The binder, a nanobody, covered a mostly helical patch on a HEAT repeat protein from Nocardiopsaceae. One side of the patch offered methionine, glutamine and arginine side chains, while the other ran from a tryptophan to a loop bearing histidine and aspartate. Nothing was measured in a laboratory: all structures and outcomes came from computation.

Target sequence: MRYEEPERFEREDLARAQMSGDAGEVCSVLIGLVFHDGDWKWLQDTCLGLMDHDAGEVRTCAVTGMGHIARMYGNIEKDVVTHALERMRMDSKTAGAAENALEDIHIFSS

Starting nanobody sequence: QVQLVESGGGLVQPGGRLRLSCAASGFTFPIELMQWYRQSPGTERELVAAILIENGQSDYGDSVKGRFTISRDNAKTTVYLEMNSLKPEDTATYYCSAWVDMRYYWGRGTQVTVSS

This is the structural model for those sequences.
Amino acid sequence: MRYEEPERFEREDLARAQMSGDAGEVCSVLIGLVFHDGDWKWLQDTCLGLMDHDAGEVRTCAVTGMGHIARMYGNIEKDVVTHALERMRMDSKTAGAAENALEDIHIFSS
Amino acid sequence: QVQLVESGGGLVQPGGRLRLSCAASGFTFPIELMQWYRQSPGTERELVAAILIENGQSDYGDSVKGRFTISRDNAKTTVYLEMNSLKPEDTATYYCSAWVDMRYYWGRGTQVTVSS
């Protein structure tokens, strides 16, 4: 079985993806950046910003991305991120993803 | 203080035209993307038009394609929505948004009413 690495994107691709209203495109770019950009603080702040996106699917992938950052880097601003994820638990579209991300924060961050 | 201020809304007859403006001020980082959204009572907000500020590339929602045009004036830090061939279905509050330094900002909205 093959495992394929997520597609590489540049930061400019995120603004471009947001133009079309295609939530799937935005999420693909975001996840690619999470795996390839390397700057955990920038990635964290970007996910925090996208938690305010109009589309529930985009908010959900931003929440999922936050869990990935915690797993990959172990460095997140725990108080800020936890507060944001608790807010996302109140959104029915993101609640399940937020619970998963909170578990990741508890396990992988110091 | 960071602001997005919409203007240009009003009452217009079907087939009419309006031009909306969204003036941005107080931002310390370059604005990357500006968008227009609209919402009628009882409906979900919908994306109407978007423009990348650095190069002017734009896109539109299917319901307005061919009738609306988004444009920018970077010297005034303002985007415009030219709305032609207006229909009663275009009646909504129109909101400007901006993506700047990893954050969304929203204006308060301007009302457009298309009615005989």

Residues are numbered sequentially along each chain, without an antibody numbering scheme. In the starting model, the binder's CDR1 and CDR2 loops gathered around the target's Ala15, Gln18 and Met19. CDR3 reached target Gln18 and the stretch from Trp42 to His53, and framework Arg45 formed a salt bridge with target Asp54. Each variant was compared with the parent sequence, meaning the best design up to that point.

The first variant combined Q35T in CDR1 with L52F in CDR2. Binder Gln35 had hydrogen-bonded to the backbone of target Gln18, and Leu52 had rested against target Ala15 and Met19. The predicted strength of binding shrank sharply, and no reliable docked structure emerged. Threonine may have been too short for the hydrogen bond, or phenylalanine too bulky for the space.

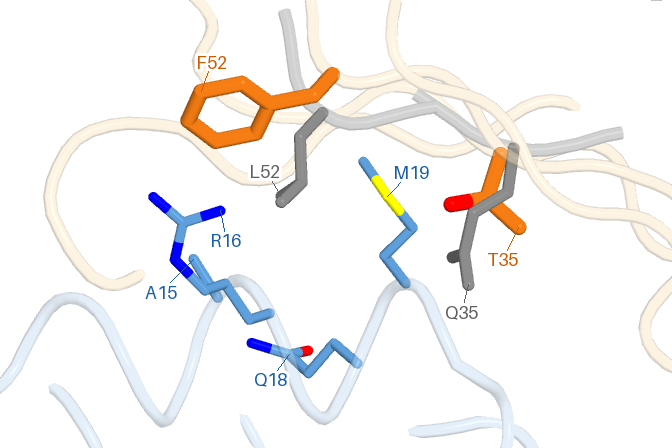
L52F and Q35T near target Ala15, Arg16, Gln18 and Met19, with old side chains gray, new ones orange and target residues blue. Here and below, any dashes link polar atoms that lie close in one sampled model; a bond that most other predictions lack is treated as absent in the text.

D59E lengthened a CDR2 aspartate that only grazed the target's Met19 and Ser20. On this prediction, binding would be about the same. The glutamate leaned against Met19, but the added contact brought no clear benefit, and Asp59 stayed.

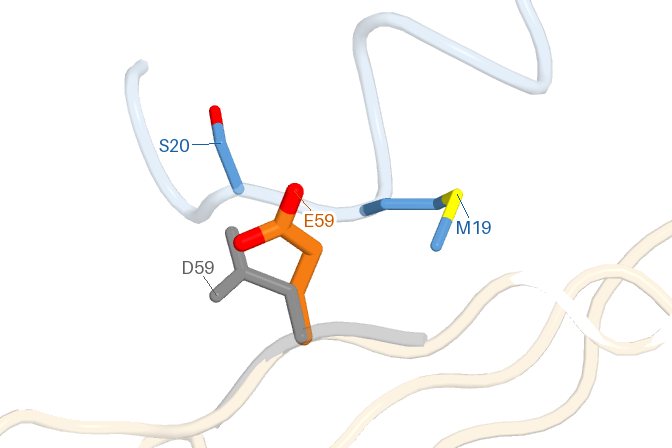
D59E beside target Met19 and Ser20.

A50V and L52I altered two CDR2 residues that both touched target Met19, with Leu52 also reaching Ala15. Per the model, the pair probably impaired recognition severely. The binder could not be placed with confidence. Both new side chains branch close to the backbone, and either might have crowded the methionine.

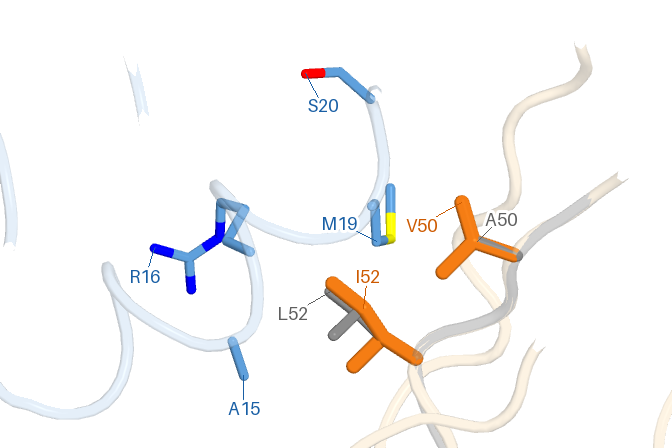
L52I and A50V, laid onto the earlier design's pose, near target Ala15, Arg16, Met19 and Ser20.

F29S replaced a CDR1 residue with no steady target contact, while M102T shortened a CDR3 residue lying against the target's Trp42, Asp45 and Thr46. Predicted binding improved, and both mutations entered the parent sequence. Ser29 made no steady contact either, and Thr102 touched the same three residues. A small, partly polar side chain may have suited that mixed surface, though an indirect effect of Ser29 was also possible.

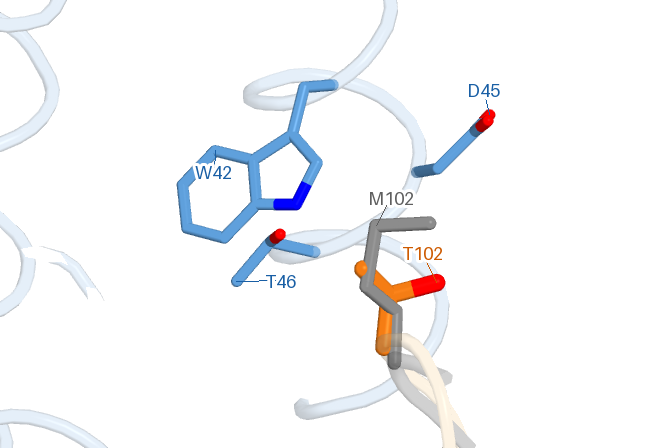
M102T against target Trp42, Asp45 and Thr46.

Q57L and W99L placed leucines in CDR2 and CDR3. Gln57 had touched target Met19, and Trp99 had spread across target Gln18, Gly49 and Leu50. Computed affinity fell far below the parent's, with no dependable binding geometry. A glycine leaves room on a helix for a broad ring, which leucine probably could not replace, although Q57L may have contributed.

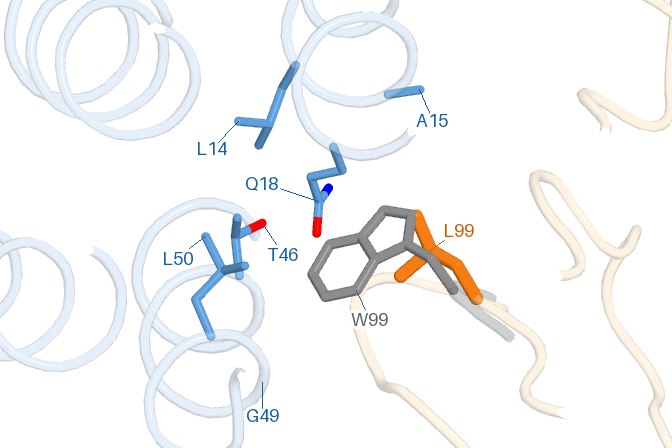
W99L among target Leu14, Ala15, Gln18, Thr46, Gly49 and Leu50.

S58G changed a CDR2 serine that brushed target Met19, and T102D changed the threonine lying on target Trp42, Asp45 and Thr46. The modelled strength of binding dropped steeply, leaving the binder's position uncertain. The new aspartate could have been repelled by Asp45, and the glycine could have loosened CDR2.

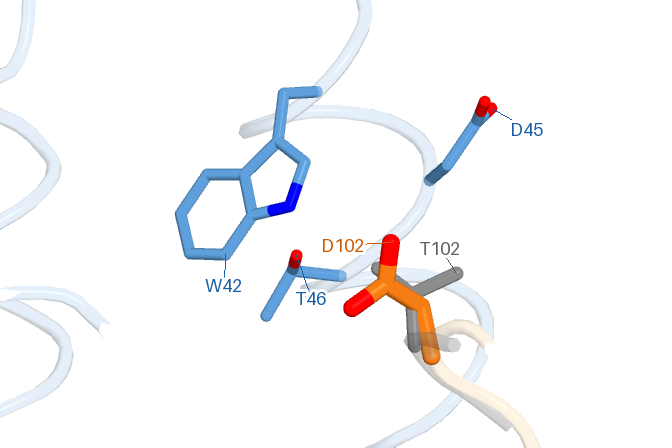
T102D near target Trp42, Asp45 and Thr46.

E32Y replaced a CDR1 glutamate at the fringe of target Ala15, and came with T102I at the site facing target Trp42, Asp45 and Thr46. On this prediction, binding would be much weaker. There was no trustworthy complex to inspect, so the cost of the added aromatic ring could not be separated from that of the isoleucine.

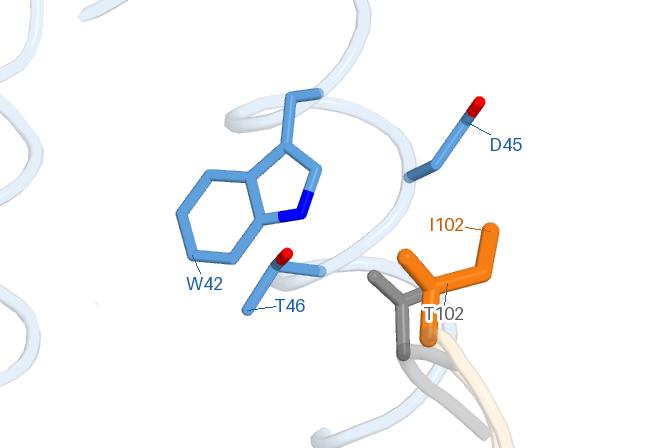
T102I near target Trp42, Asp45 and Thr46.

L33V trimmed a CDR1 leucine that sat against the target's Gln18 and Met19. Per the model, recognition probably remained intact. Valine touched target Ala15 instead, and binder Leu52 lost a contact with target Arg16. The position seemed to tolerate a smaller hydrophobic residue, but without a gain the parent kept its leucine.

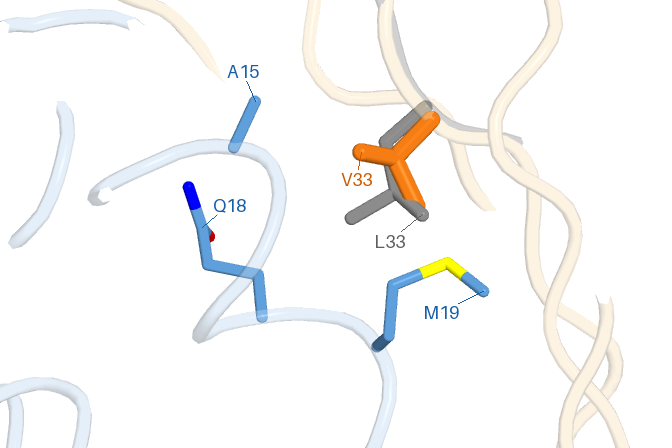
L33V beside target Ala15, Gln18 and Met19.

T102G and Y104F both lay in CDR3. Thr102 had covered target Trp42, Asp45 and Thr46, while Tyr104 had hydrogen-bonded to target Gln18 and His53 and also touched Asp52. Relative to the parent, predicted binding deteriorated greatly, and no convincing complex formed. Glycine removed a whole side chain and phenylalanine removed a hydrogen-bonding hydroxyl, so either could have been responsible.

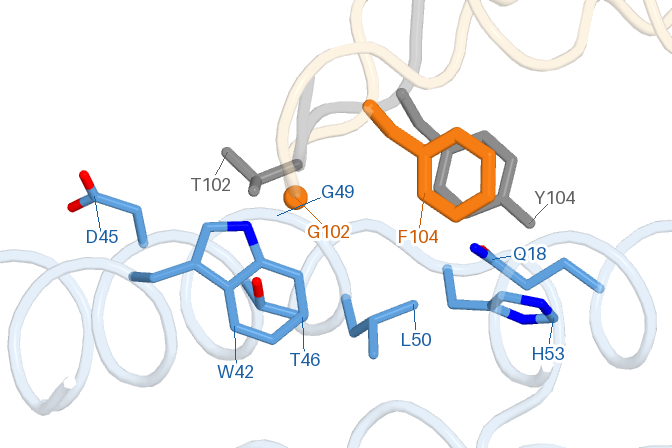
Y104F and T102G with target Gln18, Trp42, Asp45, Thr46, Gly49, Leu50 and His53.

L33F enlarged the leucine on target Gln18 and Met19, and D101N neutralized a CDR3 aspartate without steady target contact. Computed affinity increased, and both were carried forward. Phe33 spanned target Ala15, Gln18 and Met19, while Asn101 stayed clear of the target. Binder Tyr37 lost touch with target Asp54, as did Leu52 with Ala15 and Arg16. The ring's wider coverage may have helped, but so might shedding a negative charge when binding an acidic protein.

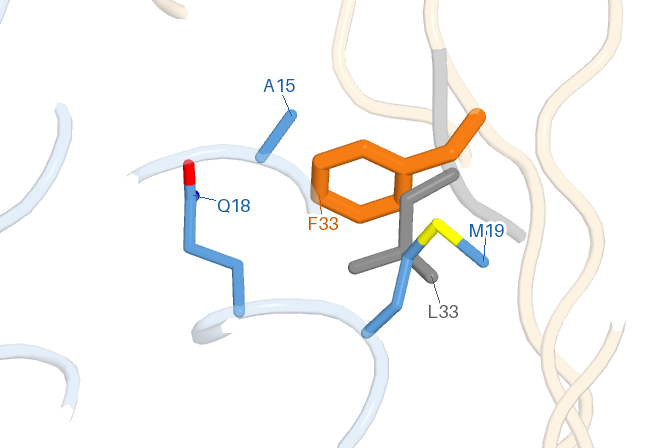
L33F against target Ala15, Gln18 and Met19.

D59Y replaced the aspartate skimming target Met19 and Ser20, and Y104M replaced the tyrosine that hydrogen-bonded to target Gln18 and lay against His53. The expected strength of binding shrank markedly. Tyr59 made fuller contact with Met19 and Ser20, but Met104 scarcely reached Gln18. Losing the tyrosine's hydrogen bond and ring contact seemed the likelier cause.

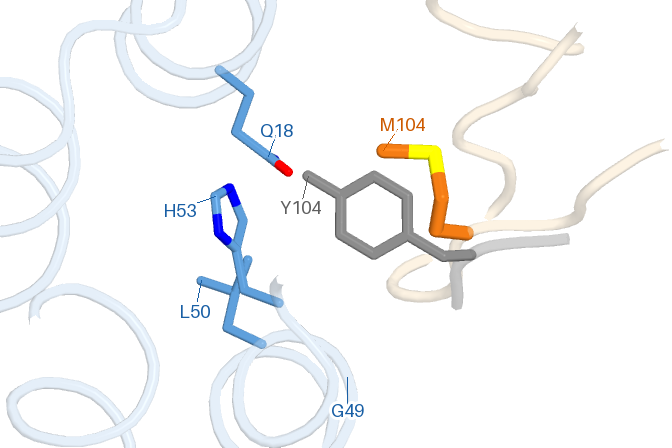
Y104M near target Gln18, Gly49, Leu50 and His53.

F33Y added a hydroxyl to the ring covering target Ala15, Gln18 and Met19, while Q57H replaced a glutamine that by then hydrogen-bonded to target Arg16. On this prediction, binding would be far weaker, and the binder found no well-defined position. The hydroxyl may have been hard to bury, or histidine may have been a poor partner for the arginine.

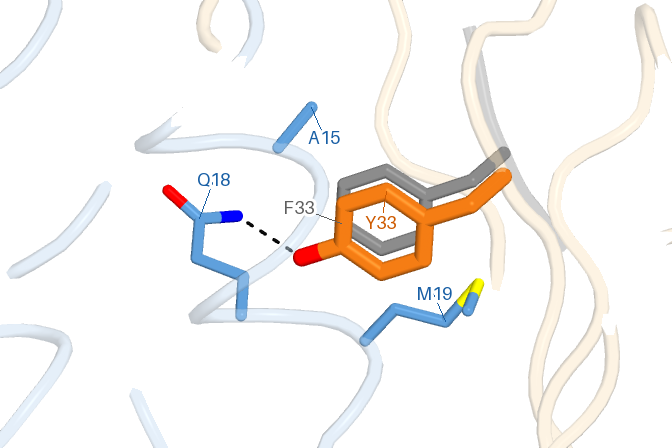
F33Y near target Ala15, Gln18 and Met19.

F33H changed the same ring on target Ala15, Gln18 and Met19, and A50P changed the alanine beside Met19. Per the model, recognition probably suffered badly. His33 retained only Gln18, Pro50 still touched Met19, and binder Gln35 lost its hydrogen bond to the Gln18 backbone. A polar ring may have suited this spot poorly, or proline may have distorted the binder's strand.

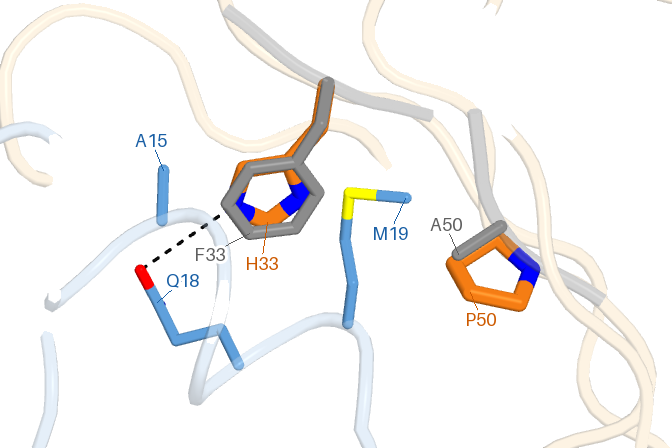
F33H and A50P beside target Ala15, Gln18 and Met19.

W99F reduced the ring on target Gln18, Gly49 and Leu50, and T102Y enlarged the residue then touching target Asp45 and Thr46. Predicted binding deteriorated heavily, with no credible docking. Phenylalanine may have covered too little of the helix, or tyrosine may have overfilled its site.

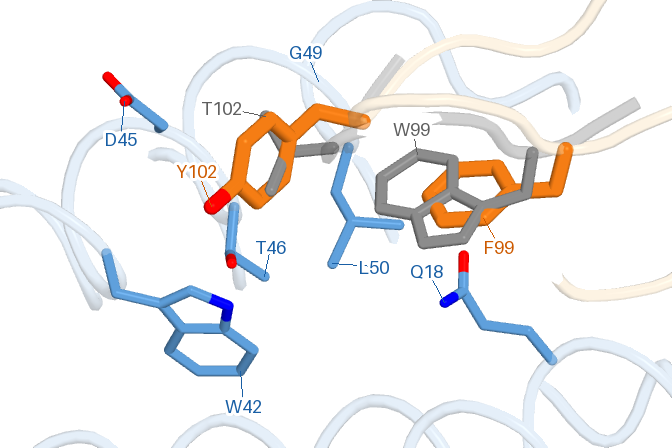
T102Y and W99F with target Gln18, Trp42, Asp45, Thr46, Gly49 and Leu50.

I51V shortened a CDR2 residue in marginal contact with target Met19, and Y104N replaced the tyrosine bridging target Gln18 and His53. Modelled affinity decreased greatly, and the arrangement of the complex was unresolved. Asparagine can form hydrogen bonds but probably lacked the reach, although an effect of Val51 could not be excluded.

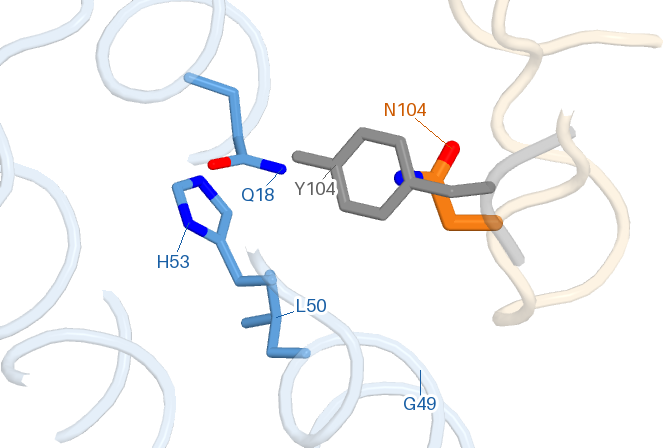
Y104N near target Gln18, Gly49, Leu50 and His53.

A50G removed the CDR2 methyl group that touched target Met19. The predicted strength of binding grew, and the mutation joined the parent sequence. Gly50 itself hardly contacted Met19, but binder Gln35 gained a hydrogen bond to that residue's backbone, and Leu52 regained target Ala15 and Arg16. The extra room probably let the neighbors settle closer, consistent with the poor predictions for variants carrying valine or proline here.

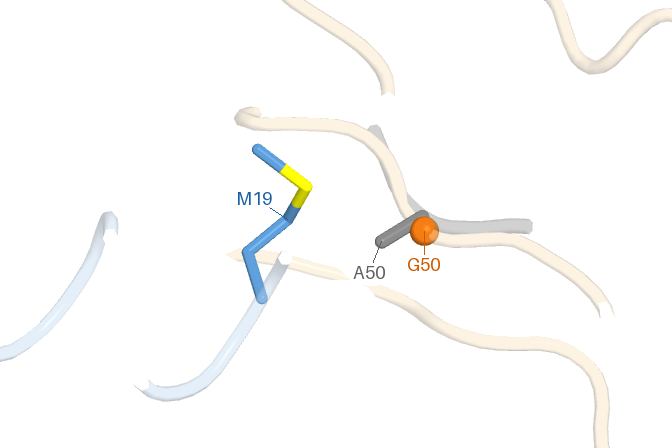
A50G beside target Met19.

L52M changed the leucine on target Ala15, Arg16 and Met19, and T102L changed the threonine on target Asp45 and Thr46. On this prediction, binding would be little different, so neither was kept. Met52 preserved all three contacts, while Leu102 touched Trp42 and Asp45. Both sites apparently accepted a flexible aliphatic side chain, which argued against a strict need for threonine's hydroxyl.

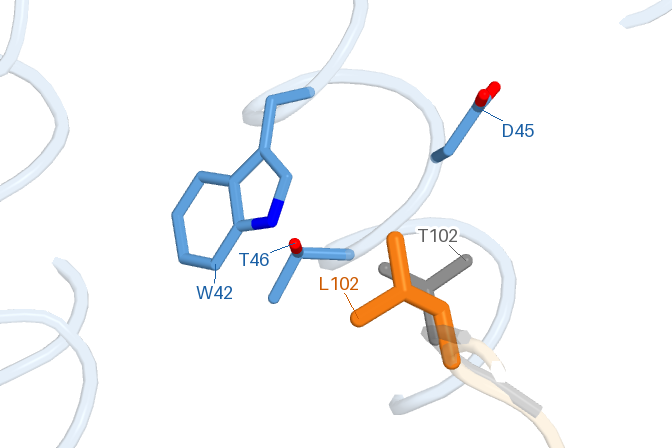
T102L near target Trp42, Asp45 and Thr46.

The best design overall carried F29S, L33F, A50G, D101N and M102T. It had a confidently modelled interface and was predicted to bind far better than the starting nanobody.

Final sequence: QVQLVESGGGLVQPGGRLRLSCAASGFTSPIEFMQWYRQSPGTERELVAGILIENGQSDYGDSVKGRFTISRDNAKTTVYLEMNSLKPEDTATYYCSAWVNTRYYWGRGTQVTVSS

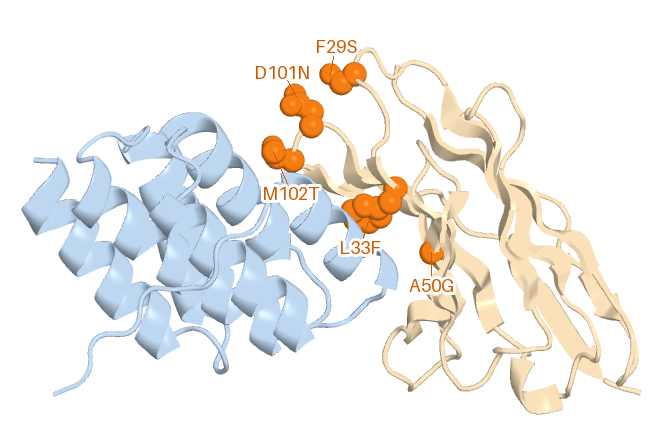
The final complex, with the target pale blue, the binder pale orange and side chains that differ from the start as orange spheres.

The predictions favored a close, largely hydrophobic fit around the target's Ala15, Gln18 and Met19. On the binder, that meant phenylalanine at 33, leucine or perhaps methionine at 52, and glycine at 50, the only gain traced to a single mutation. Polar residues framed this core: Gln35 bonded to the backbone of target Gln18 and Met19, Gln57 met Arg16, Asp59 bonded to Ser20, and Arg45 paired with Asp54.

In CDR3, the predictions favored Trp99 over target Gly49 and Leu50, Tyr104 between target Gln18 and His53, and an uncharged, moderately sized residue such as threonine at 102. They disfavored variants that replaced Gln35, Gln57, Trp99 or Tyr104, enlarged position 50, put a polar ring at 33, used phenylalanine or isoleucine at 52, or placed aspartate, glycine, isoleucine or tyrosine at 102. All of those mutations came in pairs, so each warning remains provisional.